Student: What are we starting with, and how does the binder sit on the target?

Target, a YCII-related domain-containing protein from Bacteroidota: MKNILSTLFVILFAISVSAQETASKDNYEYFVVLYTIGENWDTTRQAHEQLYFKEHSLHLSELRRSEKISIGGRYSDKGMIIVKAKNEGEAKNLVAKDEAIQNKIFKAEIFPFKPFYNGCIE

Starting design, a 67-residue minibinder: NYTREELLEKAEEYIRRFVRAIRAGNEEEAKDAEGYARAVLDHYDMQFGENVAERIFEAAVRRLLRQ

Co-folded model of the target and the binder:
């Protein structure tokens, strides 16, 4: 069991180190991504049973794994993330790769995010 | 509508499936099971106003891999 886990850890670590090095340059910006239910959301299905919901969850997991997400959370009944990107175009491209967005299960609004206070949430 | 316990039990089932796939070296099955597990946990967070999906997933995977 340890060999498989160690191999995956080494691969993920190498990818993470590469992405972290690129992302640590002083030319990235922050963007808030606000998710809402899209027009193809099927109100007769539970949330995890929506088409492309699995792909949405995997997309967010990959963004976390590649250290593109600075913070993620929910406000009221809606989800949001803050992503790091070189510019608005890259931020839009990252979000557009989500099949749930492509298939209108969710909608996403993307805005530049300029931190006013630099706090931590535990 | 699902209860907290029902969604957590569903998630546990998919996480066990994920761990089995990892042990078998089946990357495609592992990704599929991970997706279902994370989808159920994201549903839990949406329905109950929580933000624990990642913590639950990672803790369960660590626990199951130690068995």
């Amino acid at each position: 069991m340890k060999n498989i886990l160690s191999t995956l850890f080494v691969i993920l670590f190498a990818i993470s180190v590469s992405a972290q090095e690129t992302a640590s340059k002083d030319n990235y910006e922050y963007f808030v991504v606000l998710y809402t239910i899209g027009e193809n959301w099927d109100t007769t299905r539970q949330a995890h049973e929506q088409l492309y919901f699995k792909e949405h969850s995997l997309h967010l997991s990959e963004l976390r794994r590649s250290e593109k997400i600075s913070i993620g959370g929910r406000y009221s009944d809606k989800g949001m993330i803050i992503v790091k990107a070189k510019n608005e175009g890259e931020a839009k491209n990252l979000v557009a790769k989500d099949e749930a967005i492509q298939n209108k299960i969710f909608k996403a609004e993307i805005f530049p995010f300029k931190p006013f206070y630099n706090g931590c949430i535990e | 509508n699902y209860t907290r316990e029902e969604l957590l039990e569903k998630a546990e089932e998919y996480i066990r499936r994920f761990v089995r796939a990892i042990r078998a070296g089946n990357e495609e099955e592992a990704k599929d099971a991970e997706g279902y597990a994370r989808a159920v946990l994201d549903h839990y967070d949406m329905q109950f106003g929580e933000n624990v999906a990642e913590r639950i997933f990672e803790a369960a995977v660590r626990r199951l891999l130690r068995q």

Tutor: Every structure and binding outcome here is a computational prediction, not a measurement. The binder lays its second helix against the target. Toward one end, binder K31 and E34 rest on target L58, and binder D32 pairs with target K54. Farther along, binder A39, D42 and M46 gather around target F53, while binder V40 and H43 meet target H48. From outside that helix, binder Y2 and K10 also reach H48, and binder E54 pairs with target R64.

Student: Binder Y2, in the opening loop, leans on target Q46 and H48 and hydrogen-bonds to E49. Can Y2G be regarded as beneficial?

Tutor: No, it is predicted to be inconsequential. Glycine gives up the ring's contacts and makes a backbone hydrogen bond to target Q46, suggesting that the ring is dispensable. The starting design remains the parent, the one we build on.

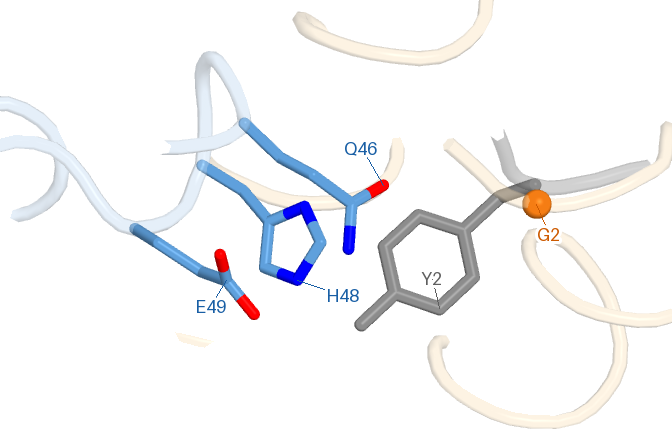
Y2G beside target Q46, H48 and E49, with the old side chain gray, the new residue orange and target residues blue. Here and below, any dashes link polar atoms that lie close in one sampled model; the text counts only contacts that most of the models share.

Student: Binder H43, in helix 2, touches target Q46, A47 and H48 and hydrogen-bonds to H48. Quick check on H43D: gain, loss, or wash?

Tutor: A predicted gain, and this design becomes the parent. Aspartate hydrogen-bonds to target Q46 and H48 and to the backbone of A47 and H48. Backbone NH groups near the start of a helix often lack partners, so a short, negative acceptor probably suits this spot. Elsewhere, binder N1 and Y2 add contacts with target Q46, and binder D45 gains a backbone hydrogen bond to target R74.

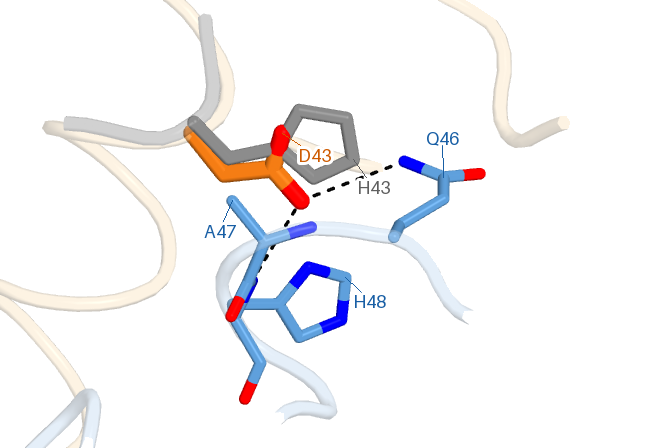
H43D with target Q46, A47 and H48.

Student: On the same helix, binder E34 rests on target L58 and forms a salt bridge with R65. E34L: good idea or bad idea for binding?

Tutor: Bad idea; predicted binding drops sharply, so the parent stays. Leucine still touches target L58 but cannot pair with R65, and binder R38 stops resting on target S61. The contacts that binder N1 and Y2 just gained also go. Negative charge likely matters beside the target's arginines.

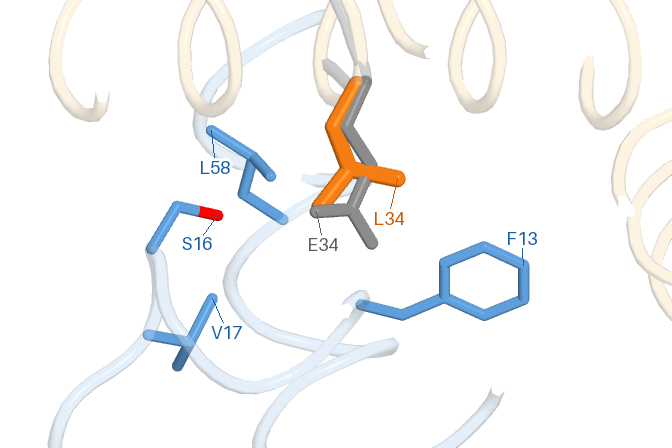
E34L with target F13, S16, V17 and L58, the old binder overlaid on the new pose.

Student: Binder G49, in the loop after helix 2, only grazes target R74. Would G49D hurt how the binder sticks?

Tutor: No, it is predicted to help. The aspartate forms a salt bridge with target R74, apparently taking up a charge that glycine has no side chain to reach. This design is the new parent.

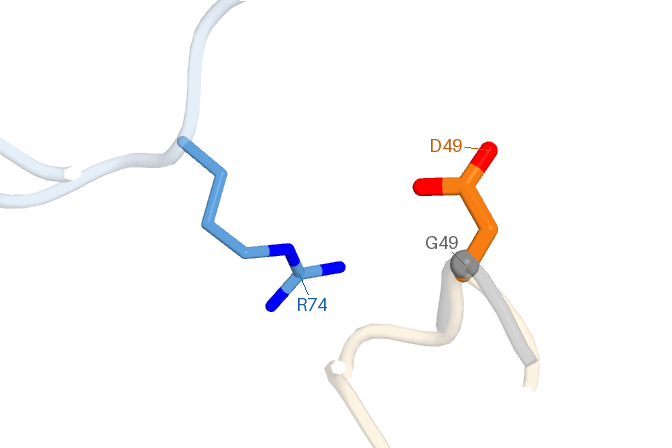
G49D with target R74.

Student: Binder I22, in helix 1, has no lasting contact with the target. Should I22L be avoided?

Tutor: Not necessarily; it is predicted to be neutral. Leucine makes no lasting contact either, and exchanging similar hydrophobic residues off the interface probably changes little. The parent keeps isoleucine.

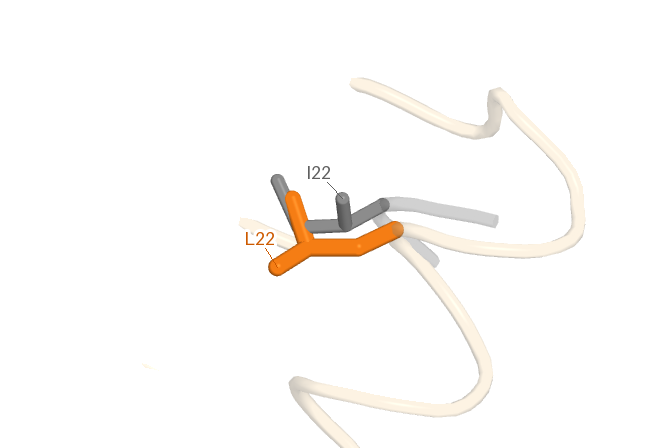
I22L, with no target residue near enough to draw.

Student: In helix 1, binder L7 brushes target Q46 and H48, and binder K10 lies against H48. In helix 2, binder K31 rests on target L58. Do L7H, K10W and K31R together cost us anything?

Tutor: Yes, a great deal of predicted binding, and none is kept. Binder H7 hydrogen-bonds to target Q46, W10 lies against target H48, and R31 holds target L58 while adding a salt bridge to E62. However, binder D43 loses its hydrogen bond to the backbone of target A47. Disturbing that site may outweigh the additions, though no single substitution can be blamed.

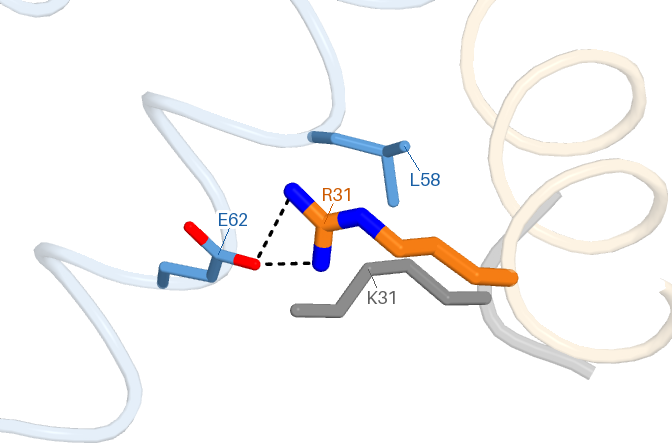
K31R with target L58 and E62.

Student: Binder K10 touches target H48, and binder D43 bonds to target Q46 through H48. Binder R38, in helix 2, hydrogen-bonds to target S61, near the similarly charged R64 and R65. Can K10H, R38N and D43L together be regarded as beneficial?

Tutor: No, they are predicted to be highly detrimental, and the parent stands. The binder has no reliable placement, so new contacts cannot be read. Leucine cannot make aspartate's side-chain hydrogen bonds, which is a plausible cause, but the other substitutions may contribute.

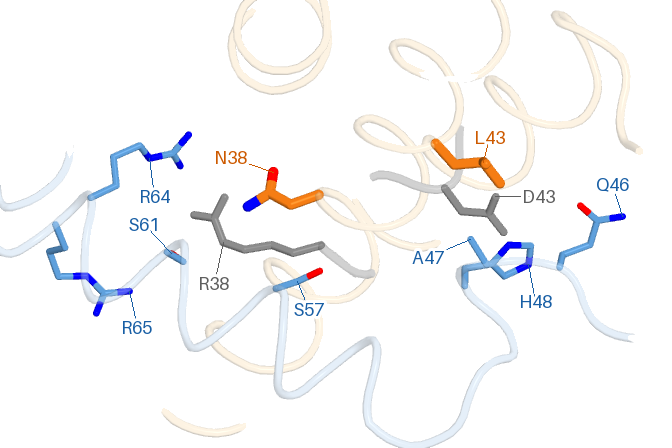
D43L and R38N with target Q46, A47, H48, S57, S61, R64 and R65.

Student: Binder E9, in helix 1, does not consistently touch the target. Is E9Q a gain, a loss, or a wash?

Tutor: A wash in the predictions, so it is not kept. Glutamine does not engage the target either, although binder E54 now leans on target R64. The charge at position 9 seems unimportant.

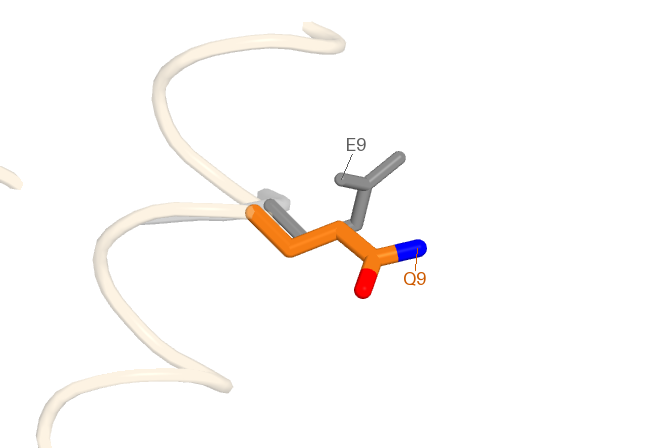
E9Q, with no target residue within drawing range.

Student: Binder G35, in helix 2, lightly brushes target K54, S57 and L58. Is G35N a good or bad idea?

Tutor: A bad one; modelled binding falls steeply, and glycine stays. No dependable pose emerges. Glycine probably lets the helix approach the target closely, leaving too little room for asparagine.

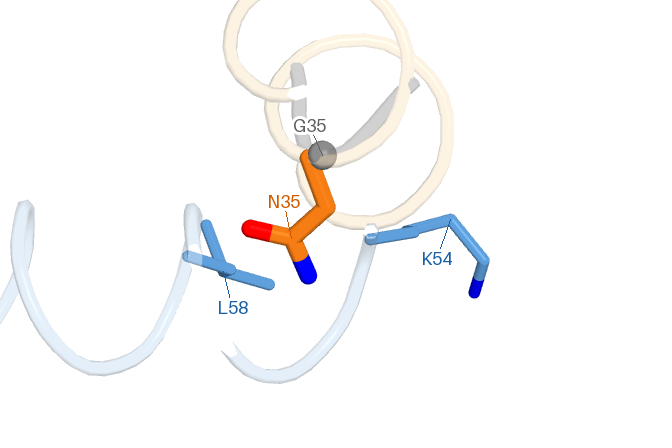
G35N overlaid on the earlier design's pose, with target K54 and L58.

Student: Along that helix face, binder K31 touches target L58, binder G35 skims the surface, and binder A39 nestles against target H48, F53 and K54. Would K31N, G35N and A39V together hurt?

Tutor: Yes, they are predicted to hurt badly, and the parent is unchanged. The binder shifts: N31 hydrogen-bonds to target S61 and R64, N35 to target S57, and V39 touches just target F53. Binder Y2 and K10 leave target H48. The new bonds may simply reflect a displaced helix. G35N is harmful alone, so the others' share is unclear.

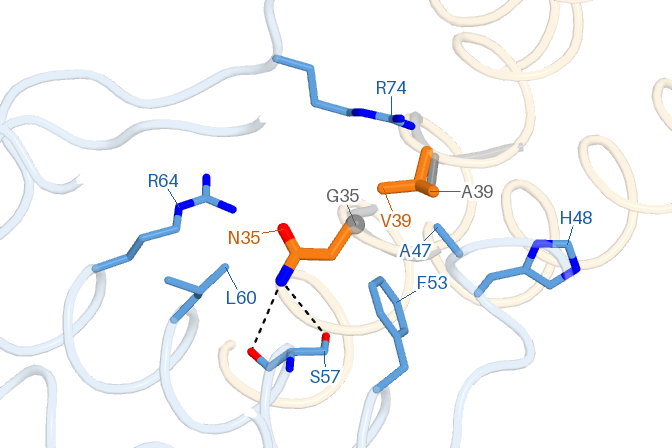
A39V and G35N with nearby target residues including H48, F53 and S57, the old binder overlaid on the new pose.

Student: Binder E13 and I22, in helix 1, make no lasting target contact, while binder K31 lies on target L58. Should the combination of E13A, I22L and K31Y be avoided?

Tutor: No, it boosts predicted binding, and all three pass into the new parent. Binder A13 and L22 stay off the interface, and Y31 lies on target L58. An aromatic ring may cover that leucine better than a flexible lysine does, and alanine may steady helix 1. I22L alone is neutral, but nothing separates the other two.

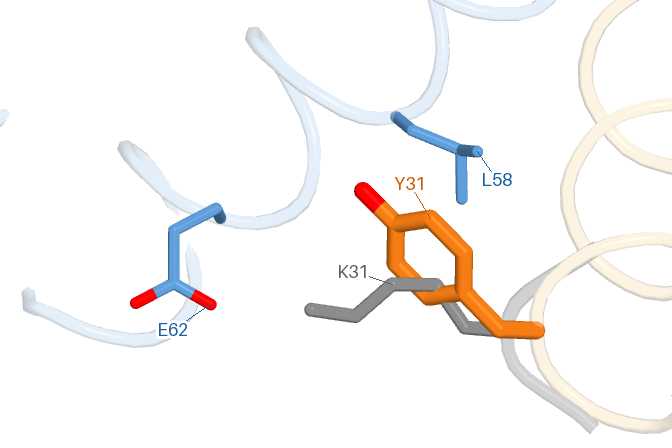
K31Y with target L58 and E62.

Student: Back to binder A39, tucked against target H48, F53 and K54. Does A39I cost us anything?

Tutor: Yes, much of the predicted binding is lost, so alanine stays. Isoleucine touches target H48 and F53 but not K54, and the binder moves, pulling its Y2 off target Q46 and H48. The design containing A39V also shifts, which suggests that this space is too tight for a branched side chain.

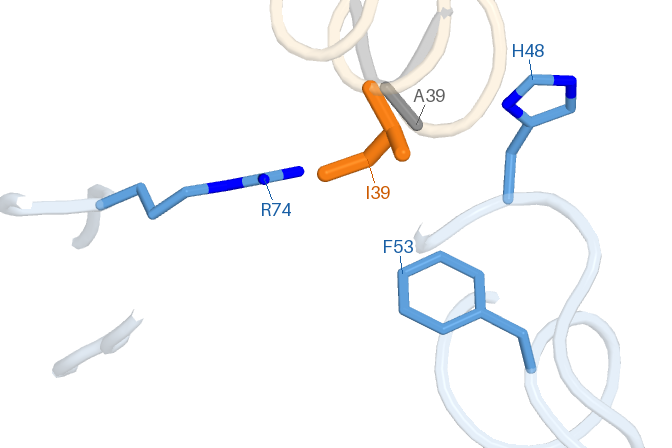
A39I with target H48, F53 and R74, the old binder overlaid on the new pose.

Student: Binder L7 grazes target Q46 and H48, binder R38 bonds to target S61, and binder D45, late in helix 2, has a backbone hydrogen bond to target R74. Can L7E, R38K and D45S together be considered beneficial?

Tutor: No, they are predicted to be strongly detrimental and are dropped. Binder E7 hydrogen-bonds to target Q46, K38 keeps the bond to target S61, and S45 has no lasting contact. Binder Y2 and D43 lose their bonds to target Q46, and binder M46 trades target A47 for R74. Perhaps E7 competes for Q46, but these effects cannot be separated.

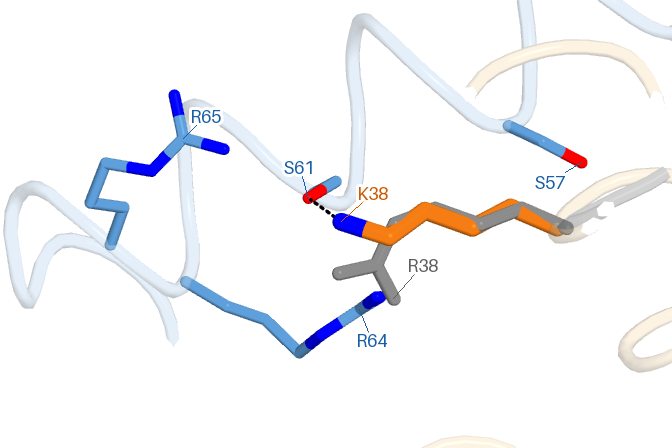
R38K with target S57, S61, R64 and R65.

Student: Binder Y36, in helix 2, lies against target K54. Quick check on Y36W: gain, loss, or wash?

Tutor: A predicted wash, and tyrosine stays. Tryptophan lies against the same lysine, so either ring seems to offer enough surface.

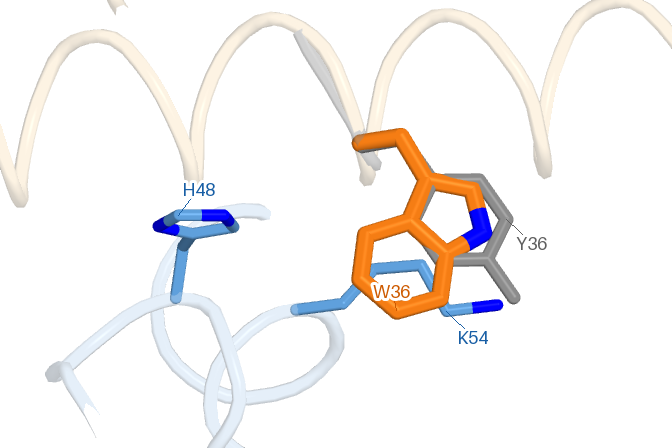
Y36W with target H48 and K54.

Student: A turn earlier, binder D32 forms a salt bridge with target K54. D32Y: good idea or bad idea?

Tutor: Bad idea; computed binding drops a long way, and it is not kept. Tyrosine hardly reaches target K54. Losing the negative charge is a likely cause, and the ring's bulk may add to it.

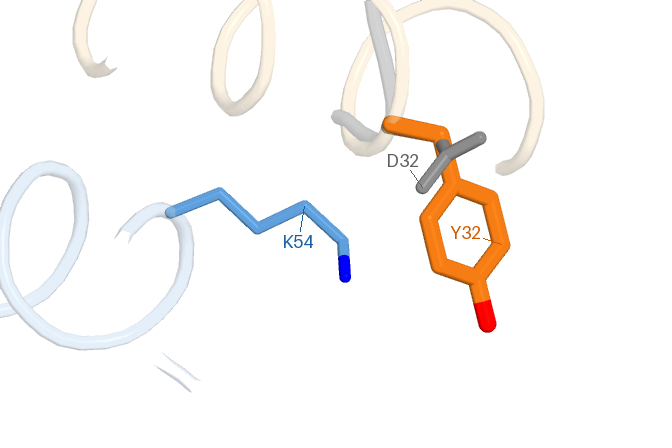
D32Y with target K54, the old binder overlaid on the new pose.

Student: With that same salt bridge at stake, would D32E hurt?

Tutor: No, the predictions show no real effect, and the parent keeps aspartate. Glutamate rests against target K54 without the salt bridge. Taken with D32Y, this suggests that an acidic residue near the lysine matters more than the exact pairing.

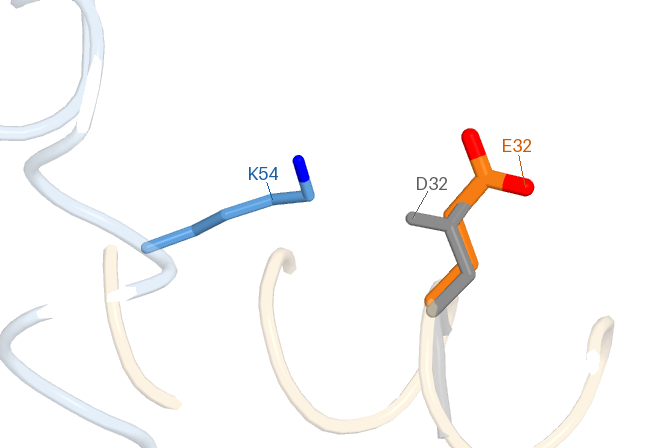
D32E with target K54.

Student: Binder D42, in helix 2, touches target F53 and hydrogen-bonds to S57. Should D42H be avoided?

Tutor: Yes, predicted binding drops, so aspartate stays. Histidine still touches target F53 but loses the bond to S57. Binder E54 and E58 gain contacts with target R64, which apparently do not make up for it.

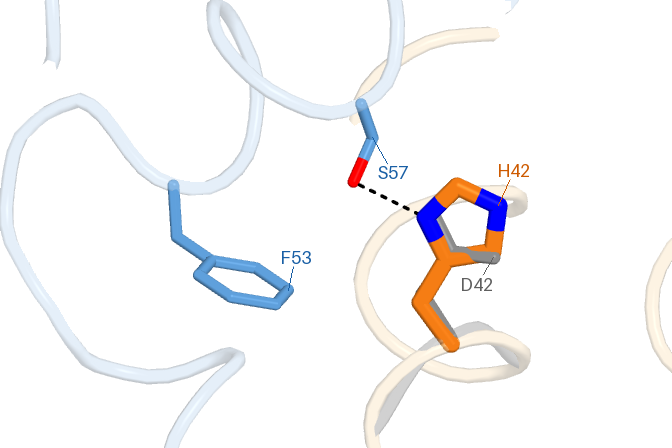
D42H with target F53 and S57.

Student: Which design comes out best overall?

Tutor: The one carrying E13A, I22L, K31Y, H43D and G49D. It is predicted to bind far better than the start, with a confidently modelled interface.

Its sequence is: NYTREELLEKAEAYIRRFVRALRAGNEEEAYDAEGYARAVLDDYDMQFDENVAERIFEAAVRRLLRQ

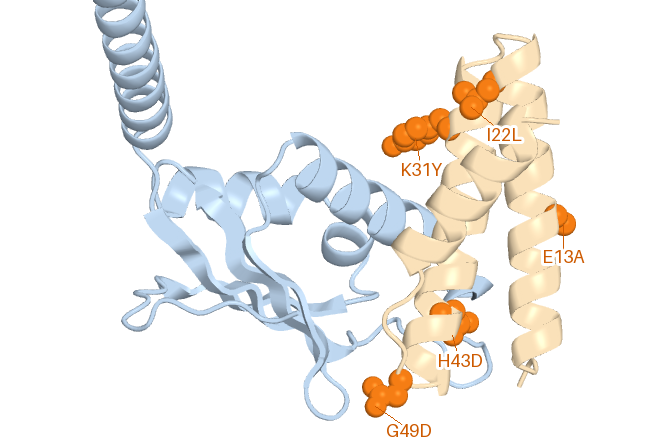
The whole final complex, with the target pale blue, the binder pale orange and side chains that differ from the start as orange spheres.

Student: So what does this target want from a binder?

Tutor: The predictions favor a closely fitting helix with well-placed acidic residues. The clearest gains come from aspartate at binder position 43, bonding to target Q46 through H48, and at loop position 49, pairing with target R74. They also favor keeping binder D42 for target S57, either acidic residue at 32 for target K54, and glutamate at 34 beside target L58, although its salt bridge to R65 is absent from the final model.

The middle of the helix does best with small residues, glycine at binder position 35 and alanine at 39. Rings fit alongside: tyrosine or tryptophan at 36 against target K54, and tyrosine at 31 against target L58, though the latter is supported only in combination.

The predictions argue against adding bulk at 35 or 39, replacing the interface's acidic residues with hydrophobic or aromatic ones, and gaining contacts elsewhere at the expense of the hydrogen bonds around binder D43.